# Reading a binder interface on NrdH-redoxin

The target is NrdH-redoxin from Micrococcaceae.

Target sequence: MCLAQRKKPSVDLKLLTKPECHLCAAAKQTMDEITSEYNIGWQEISTTDHPELAEQFAEEIPVLFINDKQRDFWVIDPARLRLMIEAGLES

Starting binder sequence: GLHSNRGILKFKVAPGREEEVLRIVNSIIARLLKIPKVSRVEARIRDKGIILIIAALDDKDSLAVIKRFLEAVREEVSKIPAVKDIEIILKAN

Predicted structure:
Amino acid sequence: MCLAQRKKPSVDLKLLTKPECHLCAAAKQTMDEITSEYNIGWQEISTTDHPELAEQFAEEIPVLFINDKQRDFWVIDPARLRLMIEAGLES
Amino acid sequence: GLHSNRGILKFKVAPGREEEVLRIVNSIIARLLKIPKVSRVEARIRDKGIILIIAALDDKDSLAVIKRFLEAVREEVSKIPAVKDIEIILKAN
């Protein structure tokens, strides 16, 4: 892969979590592991600070948003996350 | 804002039959989702006696596509004797 740096990569990663969330710890671990491979960050969004999101996404948390669109939920698939990050970095 | 078009198919399962029904549901989903162009679809046991199936889109697909898919799933799931009270909920952001 020959990547010419044209502009700052615009892969915005957010994980919506809640307190007492069985699946959230594993999802955060996957986010940490995969994003470190690409030297990029991600943002945790807690329902504690966003009760409207708790209502909207109650059945799906944890939810992965990439560029503000839901791309994964519950168990974050590392292979799929890698592919989506790579696609975002290439654009 | 955060954006998501998705649908939820929720149903009750006779207690103790959840894992058996989930295996059947995953087989149904695999058959109906032949071409992996569009949706992320997952099923899980939510609580004792309740299974959820969530279909969420990766790209521009509309709620109509999600609805048609979940209706096909509902048709198959309704044939499972241990299943009752099937509900589809469509959500857009």

Every structure and every binding outcome described here comes out of a model; none has been measured.

## Strand 2 and the C-terminal end

Q: Tell me whether R40V/N93S leaves the binder binding the target better or worse than the reference, which here is the starting design.

A: Neither; predicted binding looks about equal, so the starting design stays the reference. R40 sits on the binder's strand 2, where it forms a salt bridge with the target's D72, hydrogen-bonds to the backbone of V75 and lies against F73, with the like-charged R80 close by. V40 keeps only the contact with F73. At the binder's last residue, S93 still hydrogen-bonds to the target's Q56, as N93 does. Perhaps valine's greasy fit against F73, together with relief from R80, makes up for the lost salt bridge. The binder's A56 also loses its contact with F73, and the two mutations are not separated.

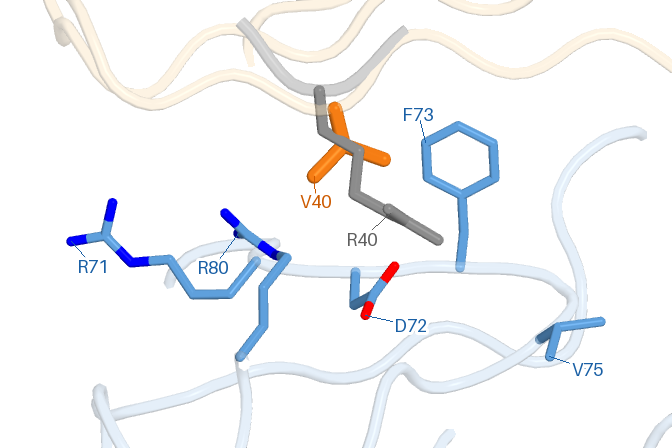
The R40V mutation, with the old side chain in gray, the new one in orange and the target's R71, D72, F73, V75 and R80 in blue. These views use one predicted model apiece and draw its polar contacts as dashes; some don't hold up in repeat predictions, and the text doesn't count them.

## The N-terminal loop

Q: What consequence does H3P/D59P have for the binding of the binder to the target?

A: Binding is predicted to become much weaker, and the reference is unchanged. H3 lies in the binder's N-terminal loop and pairs backbone to backbone with the target's D68 and Q70. D59, in a loop further along the binder, only grazes the target's R71. With both prolines in place, the model no longer settles on a trustworthy arrangement, so there are no new contacts to compare. One plausible reason is that proline has no backbone N–H, which makes it a poor choice where the backbone itself does the pairing. P59 may also contribute, and this variant cannot divide the blame.

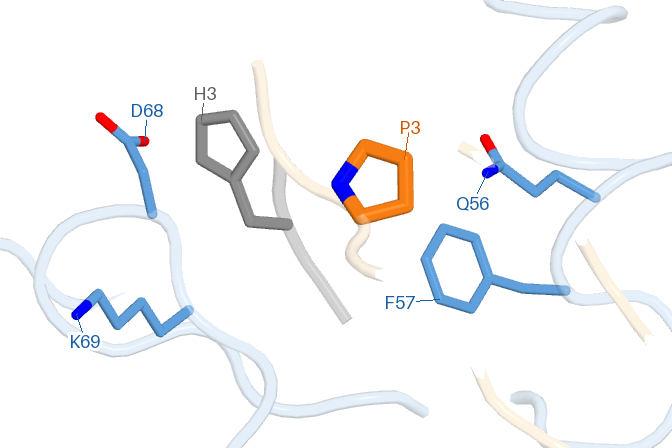
The H3P mutation, with the target's Q56, F57, D68 and K69.

Q: Following H3E/R40D, how does the binder compare with the reference in its binding to the target?

A: It is predicted to bind far worse, and the starting design remains the reference. Both positions are now familiar: H3 pairs through its backbone with the target's D68 and Q70, while R40 reaches D72, F73, V75 and R80. Again the model offers no reliable placement for the changed residues. Charge gives a likely reason. D40 would put a negative group where the target already has D72, and E3 would add another near D68. Losing the positive charge at 40 is tolerated in R40V/N93S, so reversing it may be what hurts, though E3 could share the blame.

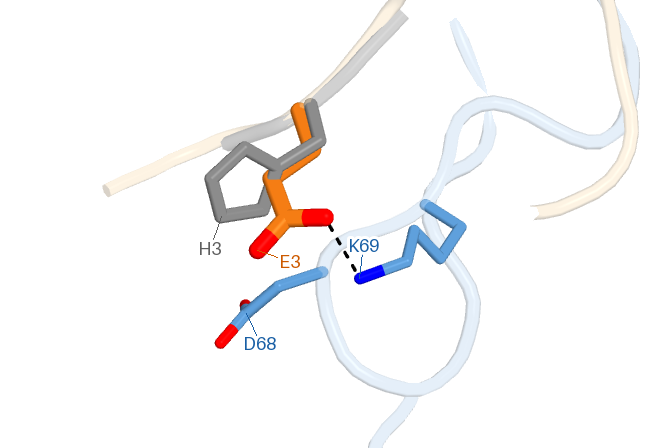
The H3E mutation, with the target's D68 and K69.

## Strands 2 and 4

Q: Would the R44Y/K91H variant be a stronger or a weaker candidate for binding the target?

A: Much weaker, the model predicts, and the reference stays as it is. R44, on the binder's strand 2, lies against the target's W74. K91, on strand 4, hydrogen-bonds to the backbone of Q56. In the variant, neither new side chain has a dependable position. The result is hard to explain from contacts: a tyrosine beside a tryptophan is not an obvious mismatch, and histidine can still hydrogen-bond. The two mutations arrive together, so the loss belongs to the pair.

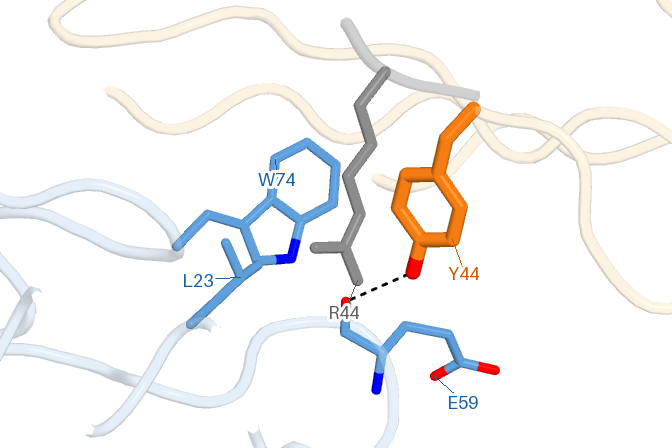
The R44Y mutation, with the target's L23, E59 and W74.

## The N-terminal loop and the loop after strand 3

Q: Tell me whether L2Y/L57E leaves the binder binding the target better or worse than the reference.

A: Better, by prediction, and this variant becomes the new reference. L2, in the N-terminal loop, touches the target's L53, F65 and D68. Y2 keeps all three, adds K14 and F57, and hydrogen-bonds to K14. In the loop after strand 3, L57 merely brushes Q70, whereas E57 forms a salt bridge with R71. Tyrosine probably suits its site because it combines a ring for the greasy patch with a hydroxyl for a polar neighbor. Other contacts move too: K10 gains a salt bridge with the target's E59, while L52 and I54 on strand 3 lose contacts with the acidic pair E59 and E60. The credit is shared.

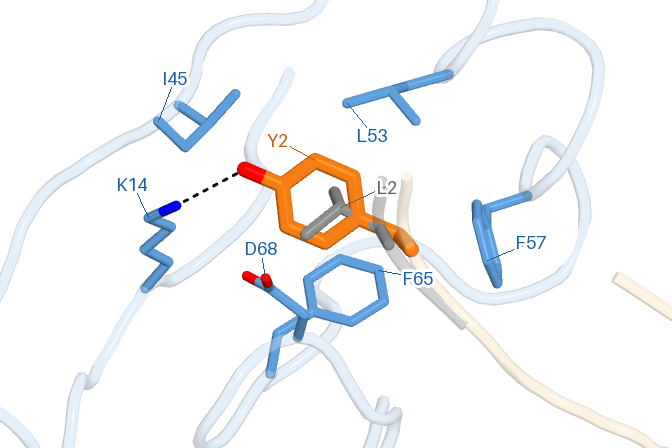
The L2Y mutation, with the target's K14, I45, L53, F57, F65 and D68.

## The face of the sheet

Q: What consequence does E42A have for the binding of the binder to the target?

A: Binding is predicted to become stronger, and E42A joins the reference. E42 sits on strand 2, against the target's F73 and W74. A42 touches the same two residues, so the list of contacts does not change at all. What changes is their character. A charged carboxylate is a poor companion for two aromatic rings, and a small, greasy methyl group probably sits there at less cost. As the only mutation in this variant, E42A can take the credit.

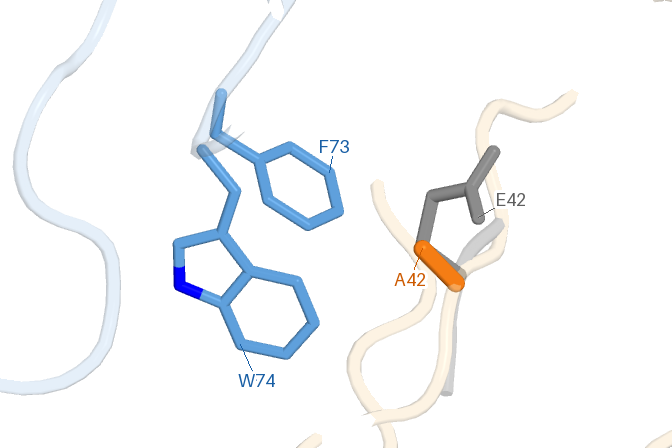
The E42A mutation, with the target's F73 and W74.

Q: Following I8V/K91L, how does the binder compare with the reference in its binding to the target?

A: It is predicted to bind worse, so neither mutation is kept. I8, on strand 1, rests against the target's E59, and K91, on strand 4, hydrogen-bonds to the backbone of Q56. Both contacts disappear. Valine is shorter than isoleucine and may not reach as far, while leucine has no polar group with which to replace lysine's hydrogen bond. Either loss could matter, and the variant does not say which weighs more.

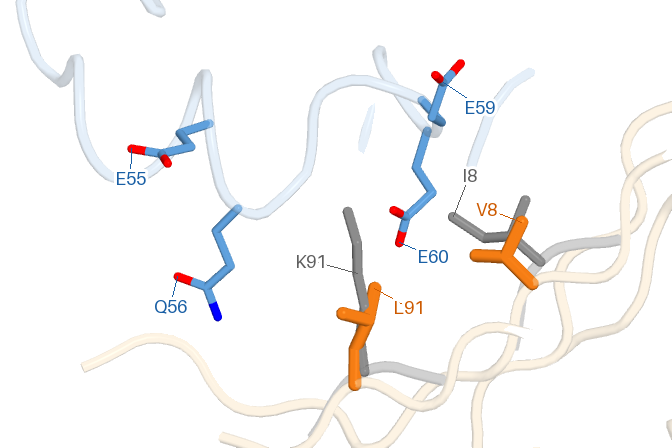
The K91L and I8V mutations, with the target's E55, Q56, E59 and E60.

Q: Would the R44M variant be a stronger or a weaker candidate for binding the target?

A: Neither; the model rates it equivalent, and the reference keeps R44. On strand 2, arginine and methionine both lie against the target's W74. Each is a long, flexible side chain that can cover an aromatic surface, which may be why the swap costs nothing. The positive charge of R44 has no acidic partner among its contacts, so losing it need not matter.

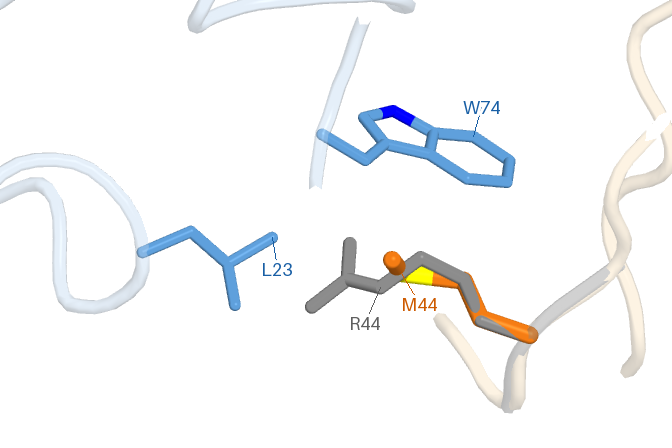
The R44M mutation, with the target's L23 and W74.

Q: Tell me whether R6Q/A56Y leaves the binder binding the target better or worse than the reference.

A: Worse, by prediction, and the reference is retained. R6, on strand 1, does several jobs: a salt bridge with the target's E60, a hydrogen bond to the backbone of Q56, and contact with F57. Q6 hydrogen-bonds to E60 and Q70 but gives up the rest. A56, at the end of strand 3, has no lasting contact in the reference, and Y56 finds none either. R40 also loses its hydrogen bond to the backbone of V75. The contacts point toward R6, since neutral glutamine cannot form a salt bridge with E60, but the bulk of Y56 is not ruled out.

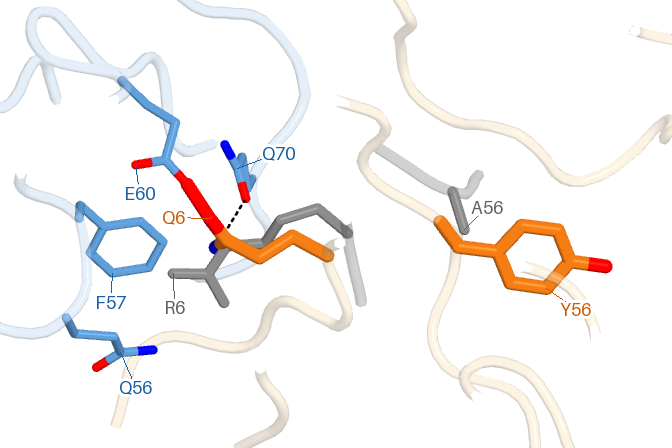
The R6Q and A56Y mutations, with the target's Q56, F57, E60 and Q70.

## Binder positions 2 and 57

Q: What consequence does Y2N have for the binding of the binder to the target?

A: Binding is predicted to become weaker, and Y2 stays. In the reference, Y2 lies among the target's K14, I45, L53, F65 and D68 and hydrogen-bonds to K14. N2 has only a marginal contact with K69. The neighbors suffer as well: H3 loses its backbone pairing with Q70, and S4 lets go of F57 and Q70. A new salt bridge between the binder's D58 and the target's K69 does not make up for this. Asparagine is small and polar, so it probably cannot fill a site lined largely by greasy side chains.

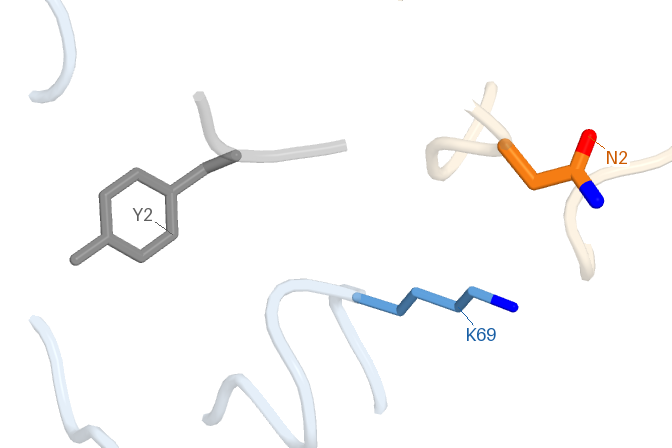
The Y2N mutation, with the old binder laid onto the new pose and the target's K69 drawn.

Q: Following Y2L/I53T, how does the binder compare with the reference in its binding to the target?

A: It is predicted to bind worse, and both original residues are kept. L2 still touches the target's L53, F65 and D68 but loses K14, including the hydrogen bond, and I45. On strand 3, T53 keeps E60, F73 and W74 but loses E59. R40 again loses its hydrogen bond to the backbone of V75. Leucine has no hydroxyl, and threonine is smaller and more polar than isoleucine, so each change plausibly costs something. Their shares remain unknown.

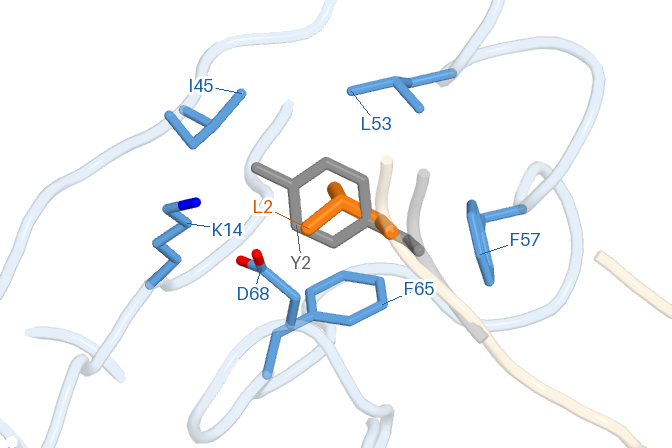
The Y2L mutation, with the target's K14, I45, L53, F57, F65 and D68.

Q: Would the E57R variant be a stronger or a weaker candidate for binding the target?

A: Neither; it is predicted to be equivalent, and the reference keeps E57. The salt bridge between E57 and the target's R71 is gone, as it must be when both residues are arginines. In its place, the backbone of R57 hydrogen-bonds to R71. That new contact may offset the lost one. Either way, a negative charge at this loop position does not look essential.

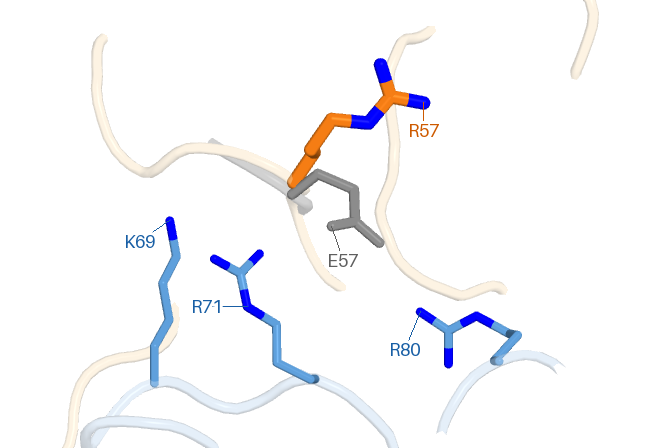
The E57R mutation, with the target's K69, R71 and R80.

## Strands 3, 4 and 1

Q: Tell me whether I51T leaves the binder binding the target better or worse than the reference.

A: Neither; predicted binding looks about equal, and I51 stays. On strand 3, I51 lies against the target's E59 and W74. T51 holds on to W74 and releases E59, while the binder's R46 comes near the like-charged K18. A greasy side chain probably gains little from touching a charged glutamate, so keeping the tryptophan may be enough.

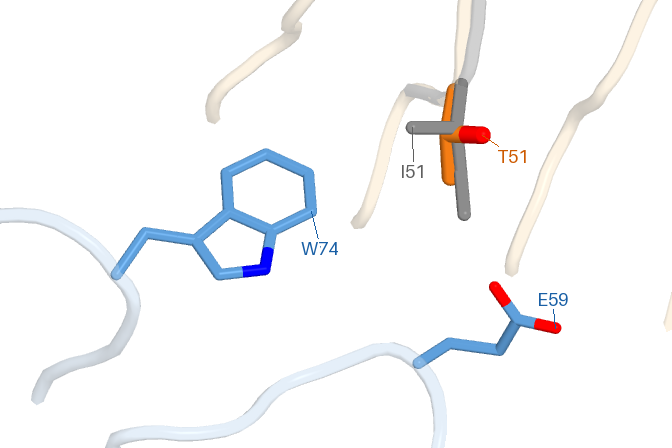
The I51T mutation, with the target's E59 and W74.

Q: What consequence does E57F/K91Y have for the binding of the binder to the target?

A: Binding is predicted to become weaker, and the reference holds. F57 lies against the target's R71 where E57 forms a salt bridge. Y91 makes no lasting contact, so the hydrogen bond from K91 to the backbone of Q56 is lost. R40 gains one to the backbone of F73, without rescuing the variant. Since E57R costs nothing, losing the salt bridge at 57 is a weak explanation by itself. The missing K91 contact is a reasonable suspect, but an exposed phenylalanine could also do harm.

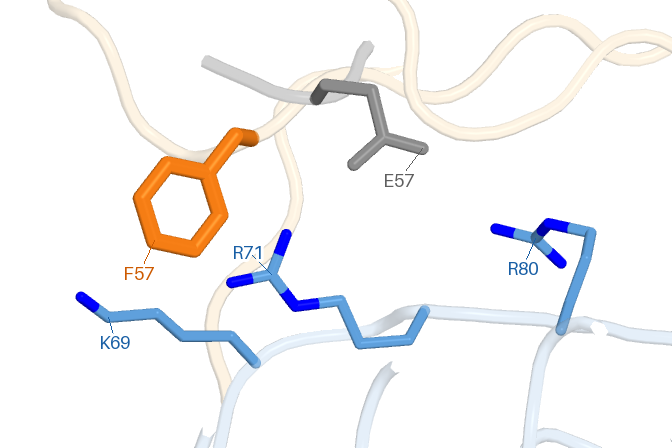
The E57F mutation, with the target's K69, R71 and R80.

Q: Following R6D, how does the binder compare with the reference in its binding to the target?

A: It is predicted to bind far worse, and R6 is kept. The salt bridge with the target's E60, the hydrogen bond to the backbone of Q56 and the contact with F57 all vanish. D6 instead sits close to E60, negative beside negative. K91 picks up a salt bridge with E60, yet the design still falls well behind. Charge repulsion, added to the lost contacts, is the likely reason, and here a single mutation accounts for the whole effect.

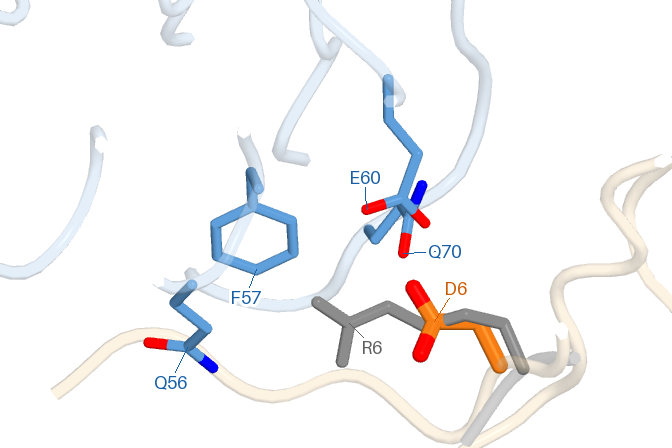
The R6D mutation, with the target's Q56, F57, E60 and Q70.

## Position 3 and the end of strand 3

Q: Would the H3Q/A55L variant be a stronger or a weaker candidate for binding the target?

A: Stronger, according to the model, and it becomes the reference. Q3 keeps the backbone pairing with the target's D68 and Q70 that H3 makes. On strand 3, A55 hardly meets Q70 and F73, while L55 lies firmly against both and reaches R71. The larger greasy side chain probably covers more of the target's surface. The contacts therefore favor L55 as the source of the gain, but Q3 comes with it and may contribute.

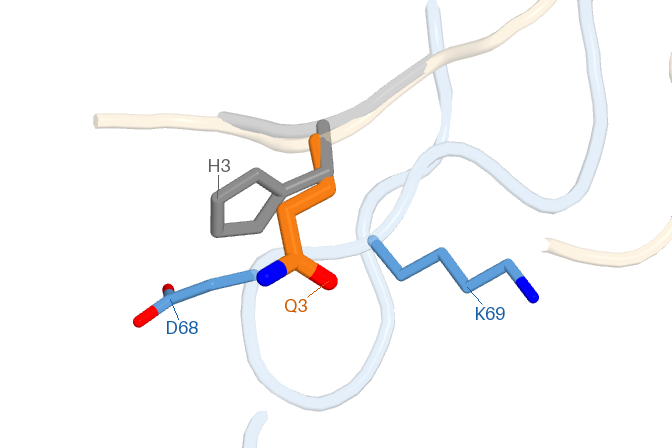
The H3Q mutation, with the target's D68 and K69.

This last variant is the overall best. It carries L2Y, H3Q, E42A, A55L and L57E, and is predicted to bind far better than the starting design.

Final binder sequence: GYQSNRGILKFKVAPGREEEVLRIVNSIIARLLKIPKVSRVAARIRDKGIILIILAEDDKDSLAVIKRFLEAVREEVSKIPAVKDIEIILKAN

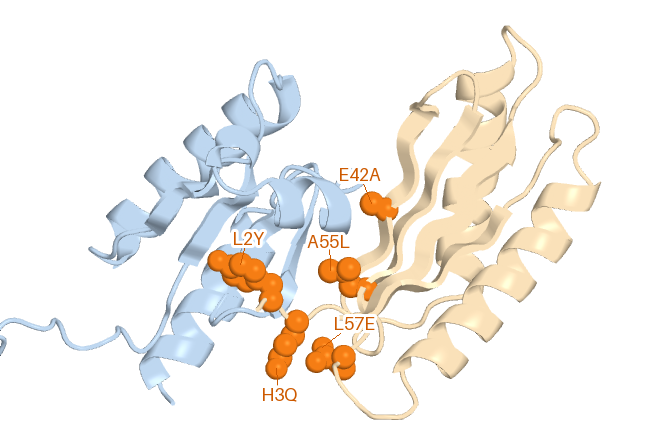
The whole final complex, with the target in pale blue, the binder in pale orange and the side chains that differ from the start as orange spheres.

## What this target wants from a binder

The predictions favor greasy side chains facing the target's F73 and W74. At position 42, small and uncharged beats acidic. At 53 and 55, isoleucine and leucine are the safer choices, though the evidence for both comes from paired mutations. Positions 44 and 51 are more forgiving: methionine and threonine do as well there as the original residues, although R44Y fails alongside K91H.

Near the target's acidic E59 and E60, the predictions favor positive charge. R6 is the clearest case, since aspartate there is very costly. K91 is worth keeping for its hydrogen bond to the backbone of Q56; every variant that replaces it does worse, but always with a second mutation present. At position 40, arginine can give way to valine, while aspartate, facing D72, is best avoided.

In the N-terminal loop, the predictions favor tyrosine at position 2, where an aromatic ring with a hydroxyl serves both the greasy pocket and K14. Position 3 works through its backbone, so glutamine or histidine is suitable and proline is a risk. Position 57 accepts glutamate or arginine, and the final model shows no lasting contact from E57, so it deserves less attention than the sheet and the N-terminal loop.